Scientist: The target is a PIN domain-containing protein from Methanobacteriaceae.

Target sequence: MIFIDASFIIALVLEKDEFHEKAVKLLSNIMTEDKIITMPMVVETINLIGSCNGGKVGVKIYEYIKDNYTIINYDKLLDESIIHFLKYDGTLSLADSTAVNVMKNQGISEIYSFDSDFDKVDGIIRVH

Starting nanobody, numbered sequentially like the target: QVQLVESGGGLVQAGGSLRLSCTASGRTDDVELVAWFRQAPGKEREFLATVYLESGRAYYMDSVKGRFTISRDKGKNTVYLQMDSLKPEDTAVYYCTAYNILKINEYYWGQGTQVTVSS

Structure prediction before any mutation:
């Protein structure tokens, strides 16, 4: 199991993204893995893409995530994740904090991400 | 539903060249990219290069950049890997794979073709 961040999904799907080549080169690493993302991170991803690239692109990425990823969502997710948000003094978003929460609870050590903010989190290896 | 056949492997001396071919048949209309991988005995498969079938845009791993060239012939459903300046460490079974980024859990492999580079 591996965790996939919004920045990696965006880079992989959008050919004109500055990190597209890096994402495609990592594709072989993820093809056979169970790919995990949290629902709050999906929401953040779609909001960002919609504001920057328009709603049609946002829907395309949403459908891609639904078809290819395991989306984690449960009632207490945010309540559990808020402790990570506090620990890093809000320098990780609440959505990013849900990734940290799920990764620690599931024993997932690798996050595929072009966001260096994850580098400060103990026990997590950022693959970029 | 996509069948891939690699060909063009063989024995070559170090410094030599080979051209591998990957020919796709069957239901190929969803295939967006083709990649080349290799696997040496006792090693994990190694990604080498990929090409977009429509645009011809290609990406290369650093280990082969400048020595290998991936290209496609849209009319023949065929992708090529031109391998120059071959080294003994390039000895492996070479595989092509066909995939679509939007369906990354659905990808297809060929049977492979052996490349042997002698000193």
């Amino acid at each position: 199991m591996i965790f996939i961040d919004a920045s990696f999904i965006i880079a992989l799907v959008l050919e004109k993204d500055e990190f597209h080549e890096k994402a495609v080169k990592l594709l072989s690493n993820i093809m056979t893995e169970d790919k995990i993302i949290t629902m709050p991170m999906v929401v953040e991803t779609i909001n960002l893409i919609g504001s920057c690239n328009g709603g049609k692109v946002g829907v395309k990425i949403y459908e891609y995530i639904k078809d290819n990823y395991t989306i984690i969502n449960y009632d207490k997710l945010l309540d559990e994740s808020i402790i990570h948000f506090l620990k890093y003094d809000g320098t990780l978003s609440l959505a990013d904090s849900t990734a940290v929460n799920v990764m620690k609870n599931q024993g997932i050590s690798e996050i595929y991400s072009f966001d260096s903010d994850f580098d400060k989190v103990d026990g997590i290896i950022r693959v970029h | 539903q996509v069948q891939l056949v690699e060909s063009g492997g063989g024995l070559v001396q170090a410094g030599g060249s080979l051209r591998l071919s990957c020919t796709a048949s069957g239901r190929t209309d969803d295939v967006e990219l083709v990649a080349w991988f290799r696997q040496a005995p006792g090693k994990e498969r190694e990604f080498l290069a990929t090409v977009y079938l429509e645009s011809g845009r290609a990406y290369y791993m650093d280990s082969v950049k400048g020595r290998f060239t991936i290209s496609r012939d849209k009319g023949k459903n065929t992708v090529y890997l031109q391998m120059d300046s071959l080294k003994p460490e390039d000895t492996a079974v070479y595989y092509c794979t066909a995939y679509n980024i939007l369906k990354i859990n659905e990808y297809y492999w060929g049977q492979g073709t052996q490349v042997t580079v002698s000193s």

All structures and binding effects here are computed, and none is measured.

Does p.Tyr59Leu + p.Tyr99Trp + p.Lys103Gln strengthen the binder's predicted hold on the target?

Colleague: No, predicted binding gets weaker. In CDR2, Tyr59 lies against the target's helical His20, Glu21 and Val24, and leucine loses His20. In CDR3, Trp99 keeps the target's Leu27 and Met31, while Gln103 remains peripheral. The binder's Arg57 gains a salt bridge to Glu21, and its Ile104 reaches Tyr64. Losing the ring at 59 may outweigh those gains, but the mutations aren't separated. The starting design remains our reference.

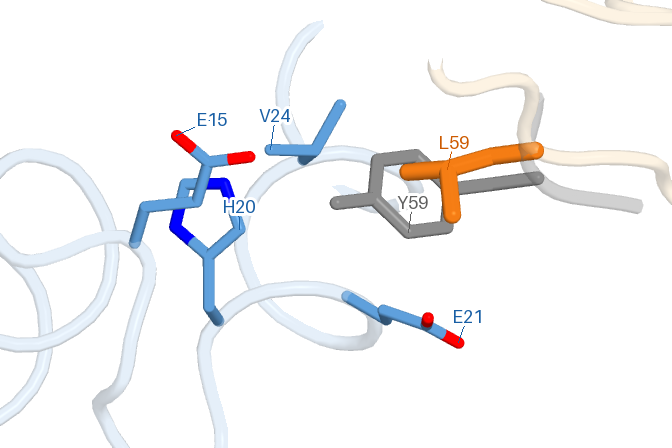
p.Tyr59Leu near target Glu15, His20, Glu21 and Val24, with the old side chain gray, the new one orange and target residues blue. The close-ups each come from a single predicted structure, whose polar contacts are dashed; only those that persist from model to model count as bonds in the text.

Scientist: Would p.Tyr99Phe hurt how this binder sticks in the prediction?

Colleague: No, likely no real effect. Phenylalanine still rests on the target's Leu27, though it loses Met31. Neither that contact nor the hydroxyl seems essential. The reference keeps Tyr99.

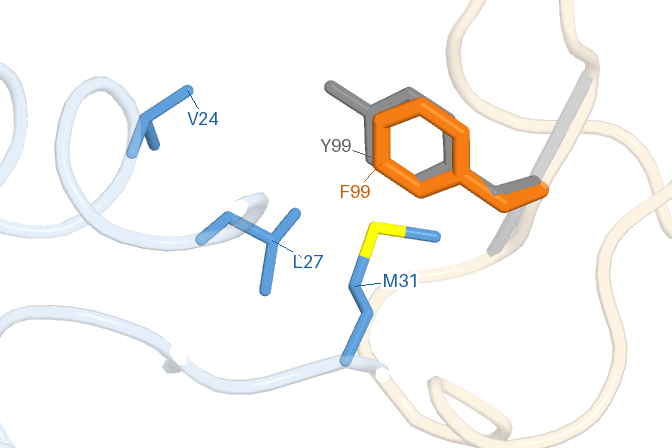
p.Tyr99Phe beside target Val24, Leu27 and Met31.

Scientist: Would the p.Tyr52Met variant hurt the binder's modelled grip?

Colleague: Yes, it would greatly weaken predicted binding. Tyr52, in CDR2, leans on the target's loop residue Glu15 and hydrogen-bonds to His20. Methionine has neither ring nor hydroxyl, and either loss could matter. The mutant has no reliable placement on the target, so its contacts are unknown.

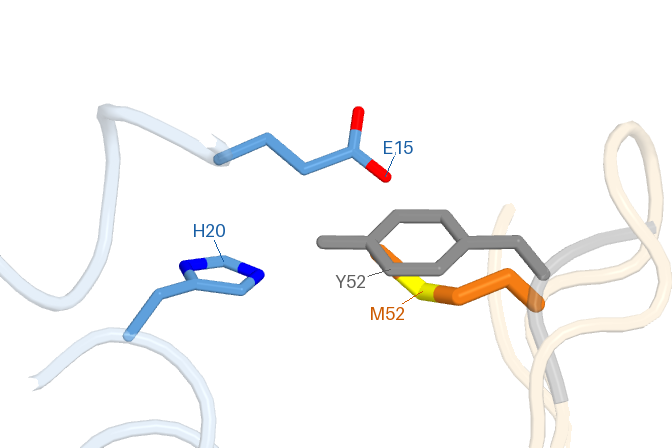
p.Tyr52Met with target Glu15 and His20.

Scientist: Does p.Asn105Phe strengthen the predicted hold?

Colleague: No, it is predicted to become much weaker, with no dependable binding pose. Asn105, in CDR3, hydrogen-bonds to the target's strand residue Lys35 and the backbone of Asn68. A phenyl ring can't replace an amide's hydrogen bonds, and its bulk may not fit.

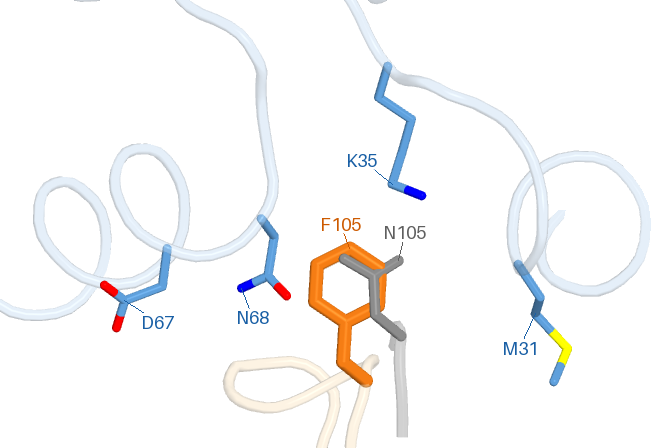
p.Asn105Phe among target Met31, Lys35, Asp67 and Asn68.

Scientist: Would p.Tyr52Gln + p.Tyr59Asp + p.Tyr99Val be expected to hurt binding?

Colleague: Yes, it's predicted to hurt badly, leaving the docking uncertain. Three rings disappear from contacts running from the target's Glu15 to Met31. Asp59 would also bring a negative charge near the target's Glu21. Any of these could contribute.

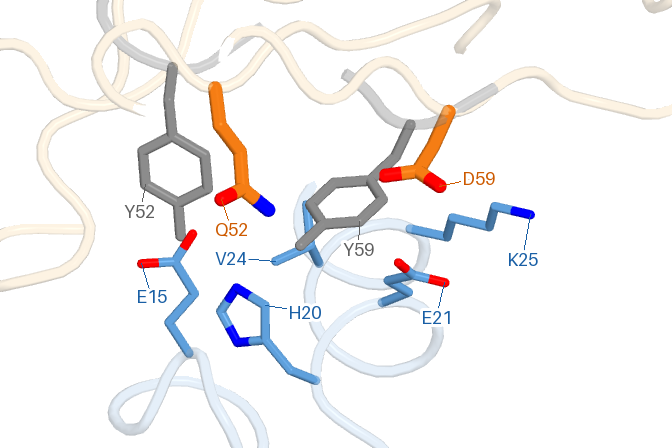
p.Tyr59Asp and p.Tyr52Gln near target Glu15, His20, Glu21, Val24 and Lys25.

Scientist: Would the p.Ile104Tyr variant hurt the modelled grip?

Colleague: Yes, it would weaken it severely in the prediction. Ile104, in CDR3, nestles among the target's Leu27, Ile30, Lys35 and Asn68, and its backbone hydrogen-bonds to Asn68. No trustworthy pose emerges with tyrosine. I infer that this space suits a compact hydrophobic group better than a long, polar-tipped ring.

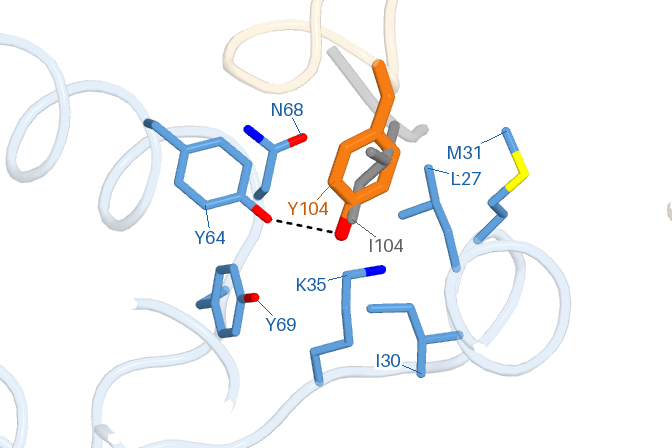
p.Ile104Tyr amid target Leu27, Ile30, Met31, Lys35, Tyr64, Asn68 and Tyr69.

Scientist: Does p.Tyr52Phe strengthen the computed hold?

Colleague: No, computed binding gets far weaker, and the binder's position becomes uncertain. The ring that lay against the target's Glu15 is retained, and only the hydroxyl goes. Together with the methionine mutant, that points to the hydrogen bond with the target's His20 as the important feature.

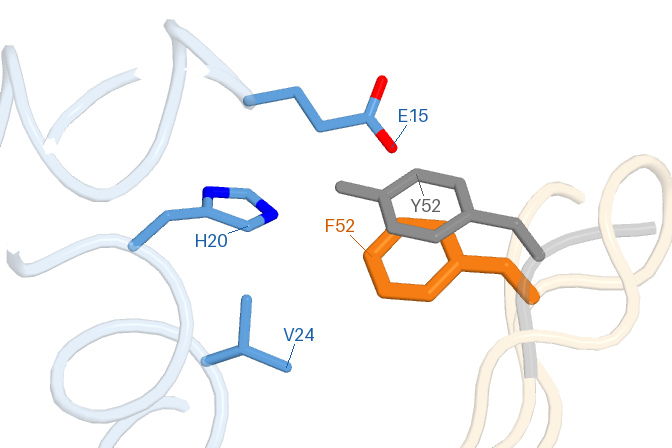
p.Tyr52Phe beside target Glu15, His20 and Val24.

Scientist: Would p.Arg57Asn + p.Leu102Ile + p.Tyr107Ser hurt the predicted sticking?

Colleague: Yes, a large loss is predicted, without a credible pose. In CDR2, Asn57 can't reproduce arginine's salt bridge to the target's Glu15. In CDR3, isoleucine moves the branch point of Leu102, which meets the target's Lys60 and Tyr64, and serine removes the ring covering Met31 and Thr32. Their shares can't be separated.

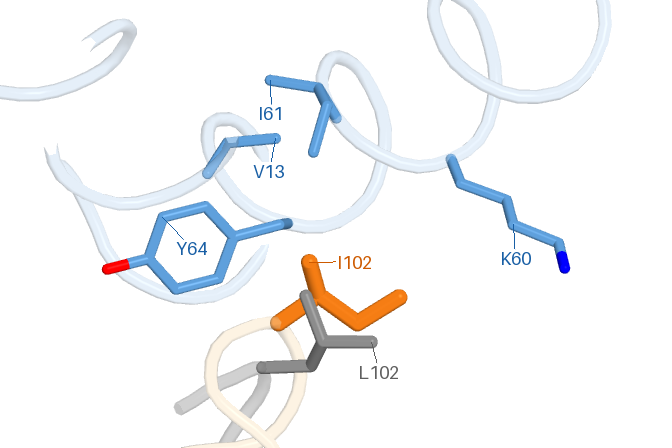
p.Leu102Ile near target Val13, Lys60, Ile61 and Tyr64.

Scientist: Would the p.Tyr99Glu variant hurt the expected grip?

Colleague: Yes, expected binding would drop sharply, with no convincing complex. Tyr99 covers the target's hydrophobic Leu27 and Met31. Since phenylalanine is tolerated, the likely trouble is trading a ring for a charge that is costly to bury.

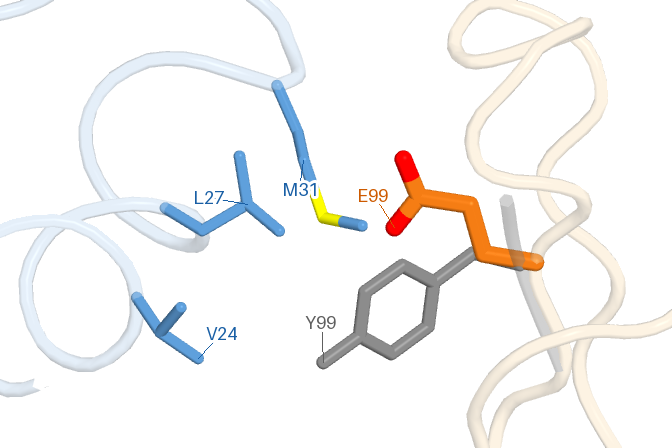
p.Tyr99Glu laid onto the reference pose, with target Val24, Leu27 and Met31.

Scientist: Does p.Tyr107Phe strengthen the predicted hold?

Colleague: Yes, it strengthens predicted binding. The ring stays on the target's Met31 but leaves Thr32. Elsewhere, the binder's Ile104 picks up Tyr69 and its Tyr99 loses Met31. A wholly nonpolar ring may suit the methionine better, though these mixed changes don't clearly explain the gain. This mutant becomes the reference.

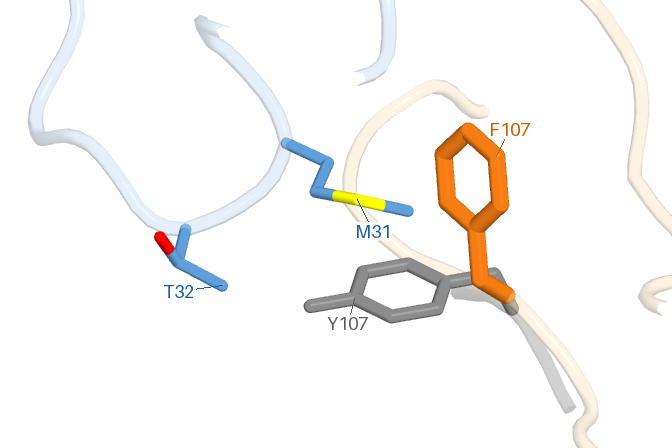
p.Tyr107Phe with target Met31 and Thr32.

Scientist: Would p.Leu102Met hurt how the modelled binder sticks?

Colleague: No, the prediction says it should help, actually. In the current reference, Leu102 rests on the target's Tyr64 but no longer on Lys60. Methionine reaches both and preserves the backbone hydrogen bond to Asn68. Its longer, flexible chain probably follows this helix more closely. Met102 joins Phe107 in the reference.

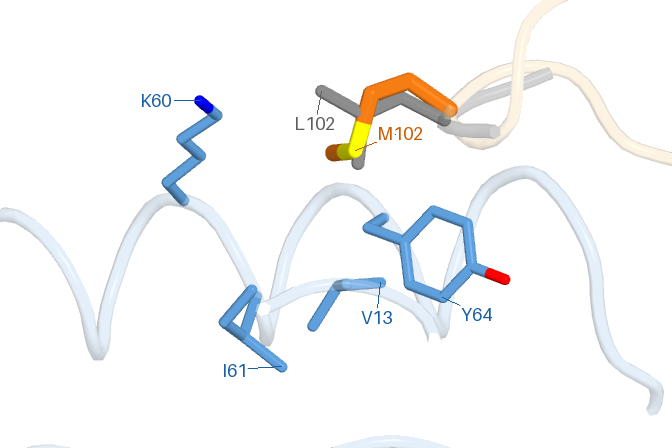
p.Leu102Met near target Val13, Lys60, Ile61 and Tyr64.

Scientist: Would the p.Met102Asn + p.Lys103Glu + p.Asn105Tyr variant hurt the computed grip?

Colleague: Yes, it would weaken computed binding greatly, and no reliable pose remains. Asn102 is short and polar where methionine covers the target's Lys60 and Tyr64. Glu103 reverses a charge that only grazes Asn68. Tyr105 removes the amide bonded to Lys35 and Asn68, echoing the phenylalanine mutant, but it isn't isolated here.

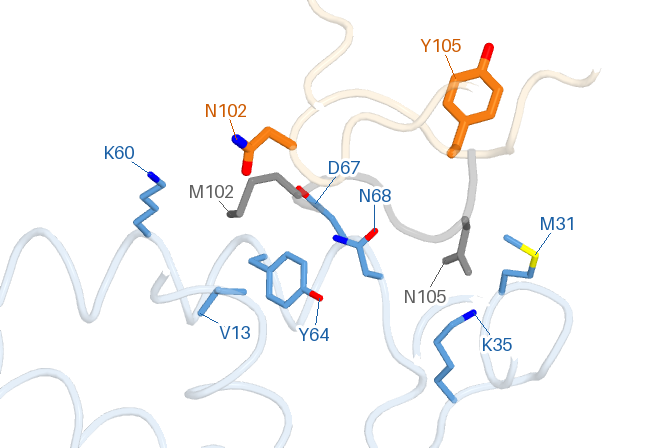
p.Asn105Tyr and p.Met102Asn laid onto the reference pose, with target Val13, Met31, Lys35, Lys60, Tyr64, Asp67 and Asn68.

Scientist: Does p.Leu33Gln + p.Tyr59Arg + p.Lys103Arg strengthen the predicted hold?

Colleague: No, it gets much weaker in the prediction, with the docking unresolved. Leu33, in CDR1, has no consistent target contact, and Arg103 conserves a peripheral charge. Arg59 replaces the ring on the target's His20, Glu21 and Val24 with a positive charge near Lys25. That is one suspect, but Gln33 could also disturb the binder itself.

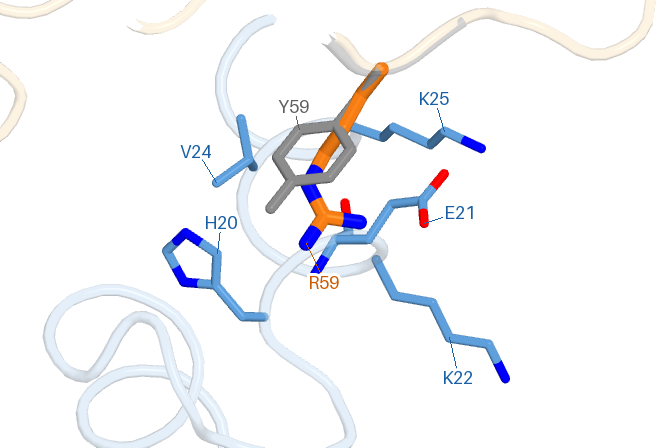
p.Tyr59Arg laid onto the reference pose, with target His20, Glu21, Lys22, Val24 and Lys25.

Scientist: Would p.Leu33Tyr alone be expected to hurt?

Colleague: Yes, it's predicted to hurt severely, leaving no well-defined pose. Contacts don't explain this, since Leu33 has no lasting one with the target. Perhaps leucine supports the neighboring binding loops in a way tyrosine can't.

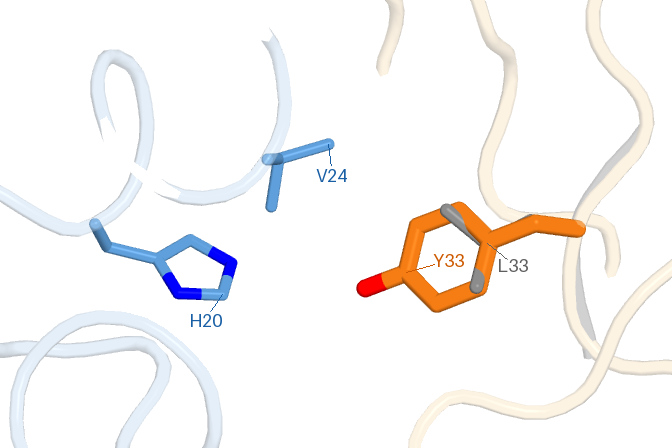
p.Leu33Tyr with target His20 and Val24.

Scientist: Would the p.Arg57Tyr + p.Tyr59Leu + p.Tyr99Glu variant hurt the modelled grip?

Colleague: Yes, modelled binding would fall steeply, again without a dependable pose. It removes the charge paired with the target's Glu15 and the ring against His20, and puts an acid by Leu27. Glu99 was very damaging alone in the earlier predictions, so this says little about the other two.

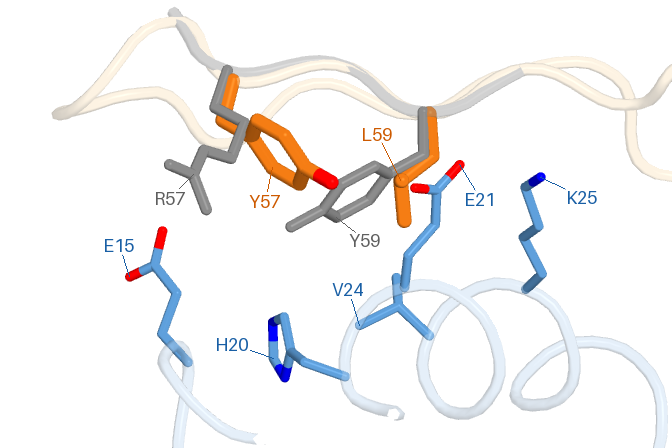
p.Tyr59Leu and p.Arg57Tyr laid onto the reference pose, with target Glu15, His20, Glu21, Val24 and Lys25.

Scientist: Does p.Val34Met + p.Tyr59Phe + p.Lys103Arg strengthen the predicted hold?

Colleague: Yes, predicted binding gets stronger. Phe59 keeps the target's His20, Glu21 and Val24 and adds Lys25. Met34, in CDR1, has no steady target contact, like the valine it replaces, and Arg103 still only brushes Asn68. The binder's Arg57 gains a hydrogen bond to Glu15's backbone, and its Ile104 regains Leu27. Better seating of the ring is plausible, but no single mutation can take the credit. All three enter the reference.

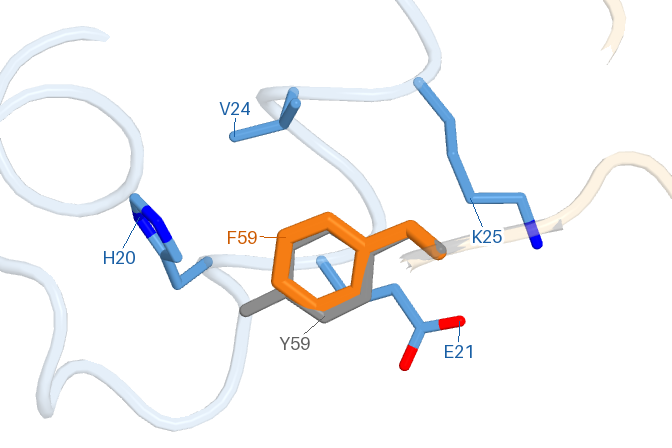
p.Tyr59Phe against target His20, Glu21, Val24 and Lys25.

Scientist: Would p.Phe59Trp hurt how it sticks in the prediction?

Colleague: Yes, it's predicted to hurt a great deal. Tryptophan retains the target's His20 and Glu21 but loses Val24 and Lys25, while the binder's framework Phe47 comes off Ser28. The larger ring probably can't settle as closely against the helix. The reference keeps Phe59.

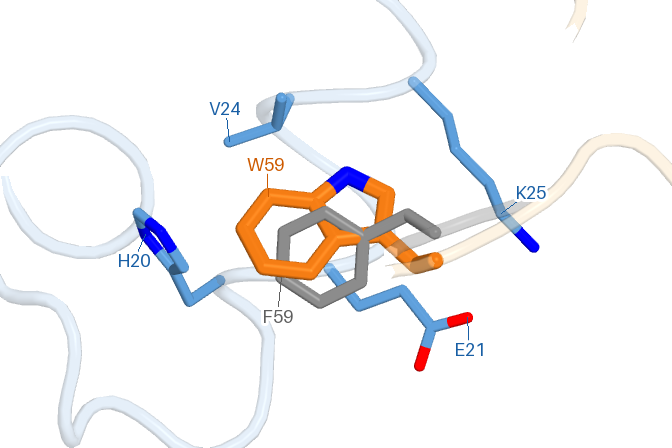
p.Phe59Trp beside target His20, Glu21, Val24 and Lys25.

Scientist: Which design comes out best overall?

Colleague: The one carrying p.Val34Met + p.Tyr59Phe + p.Leu102Met + p.Lys103Arg + p.Tyr107Phe. It is predicted to bind far better than the start, with a confidently modelled interface.

Its sequence is: QVQLVESGGGLVQAGGSLRLSCTASGRTDDVELMAWFRQAPGKEREFLATVYLESGRAFYMDSVKGRFTISRDKGKNTVYLQMDSLKPEDTAVYYCTAYNIMRINEFYWGQGTQVTVSS

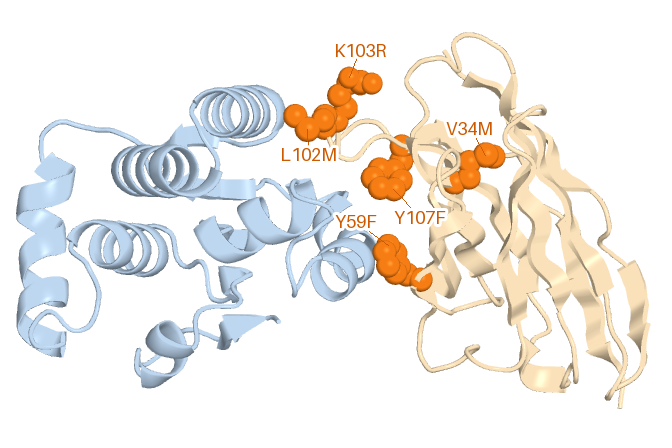
The final complex, with the target pale blue, the binder pale orange and side chains that differ from the start as orange spheres.

Scientist: So what does this target want from a binder?

Colleague: The predictions favor keeping the polar anchors: binder Tyr52 with its hydroxyl for target His20, and Asn105 for Lys35 and the Asn68 backbone. Arg57 pairs with Glu15, though it is never changed alone.

They also favor hydrophobic groups of the right size. That means a six-membered ring at binder position 59 along the His20 to Lys25 helix, tyrosine or phenylalanine at 99 over Leu27, and phenylalanine at 107 on Met31. Flexible Met102 suits the target's Lys60 and Tyr64, and compact Ile104 fits between Leu27 and Asn68, with both binder backbones hydrogen-bonding to Asn68. Framework residues Phe37, Phe47, Tyr60, Met61 and Trp109, none varied here, add contacts along the target's Lys25, Ser28 and Met31.

The predictions argue against losing the hydroxyl at binder position 52, an acid at 99, tryptophan at 59, and aromatic rings at 104, 105 or even 33, which has no steady contact with the target.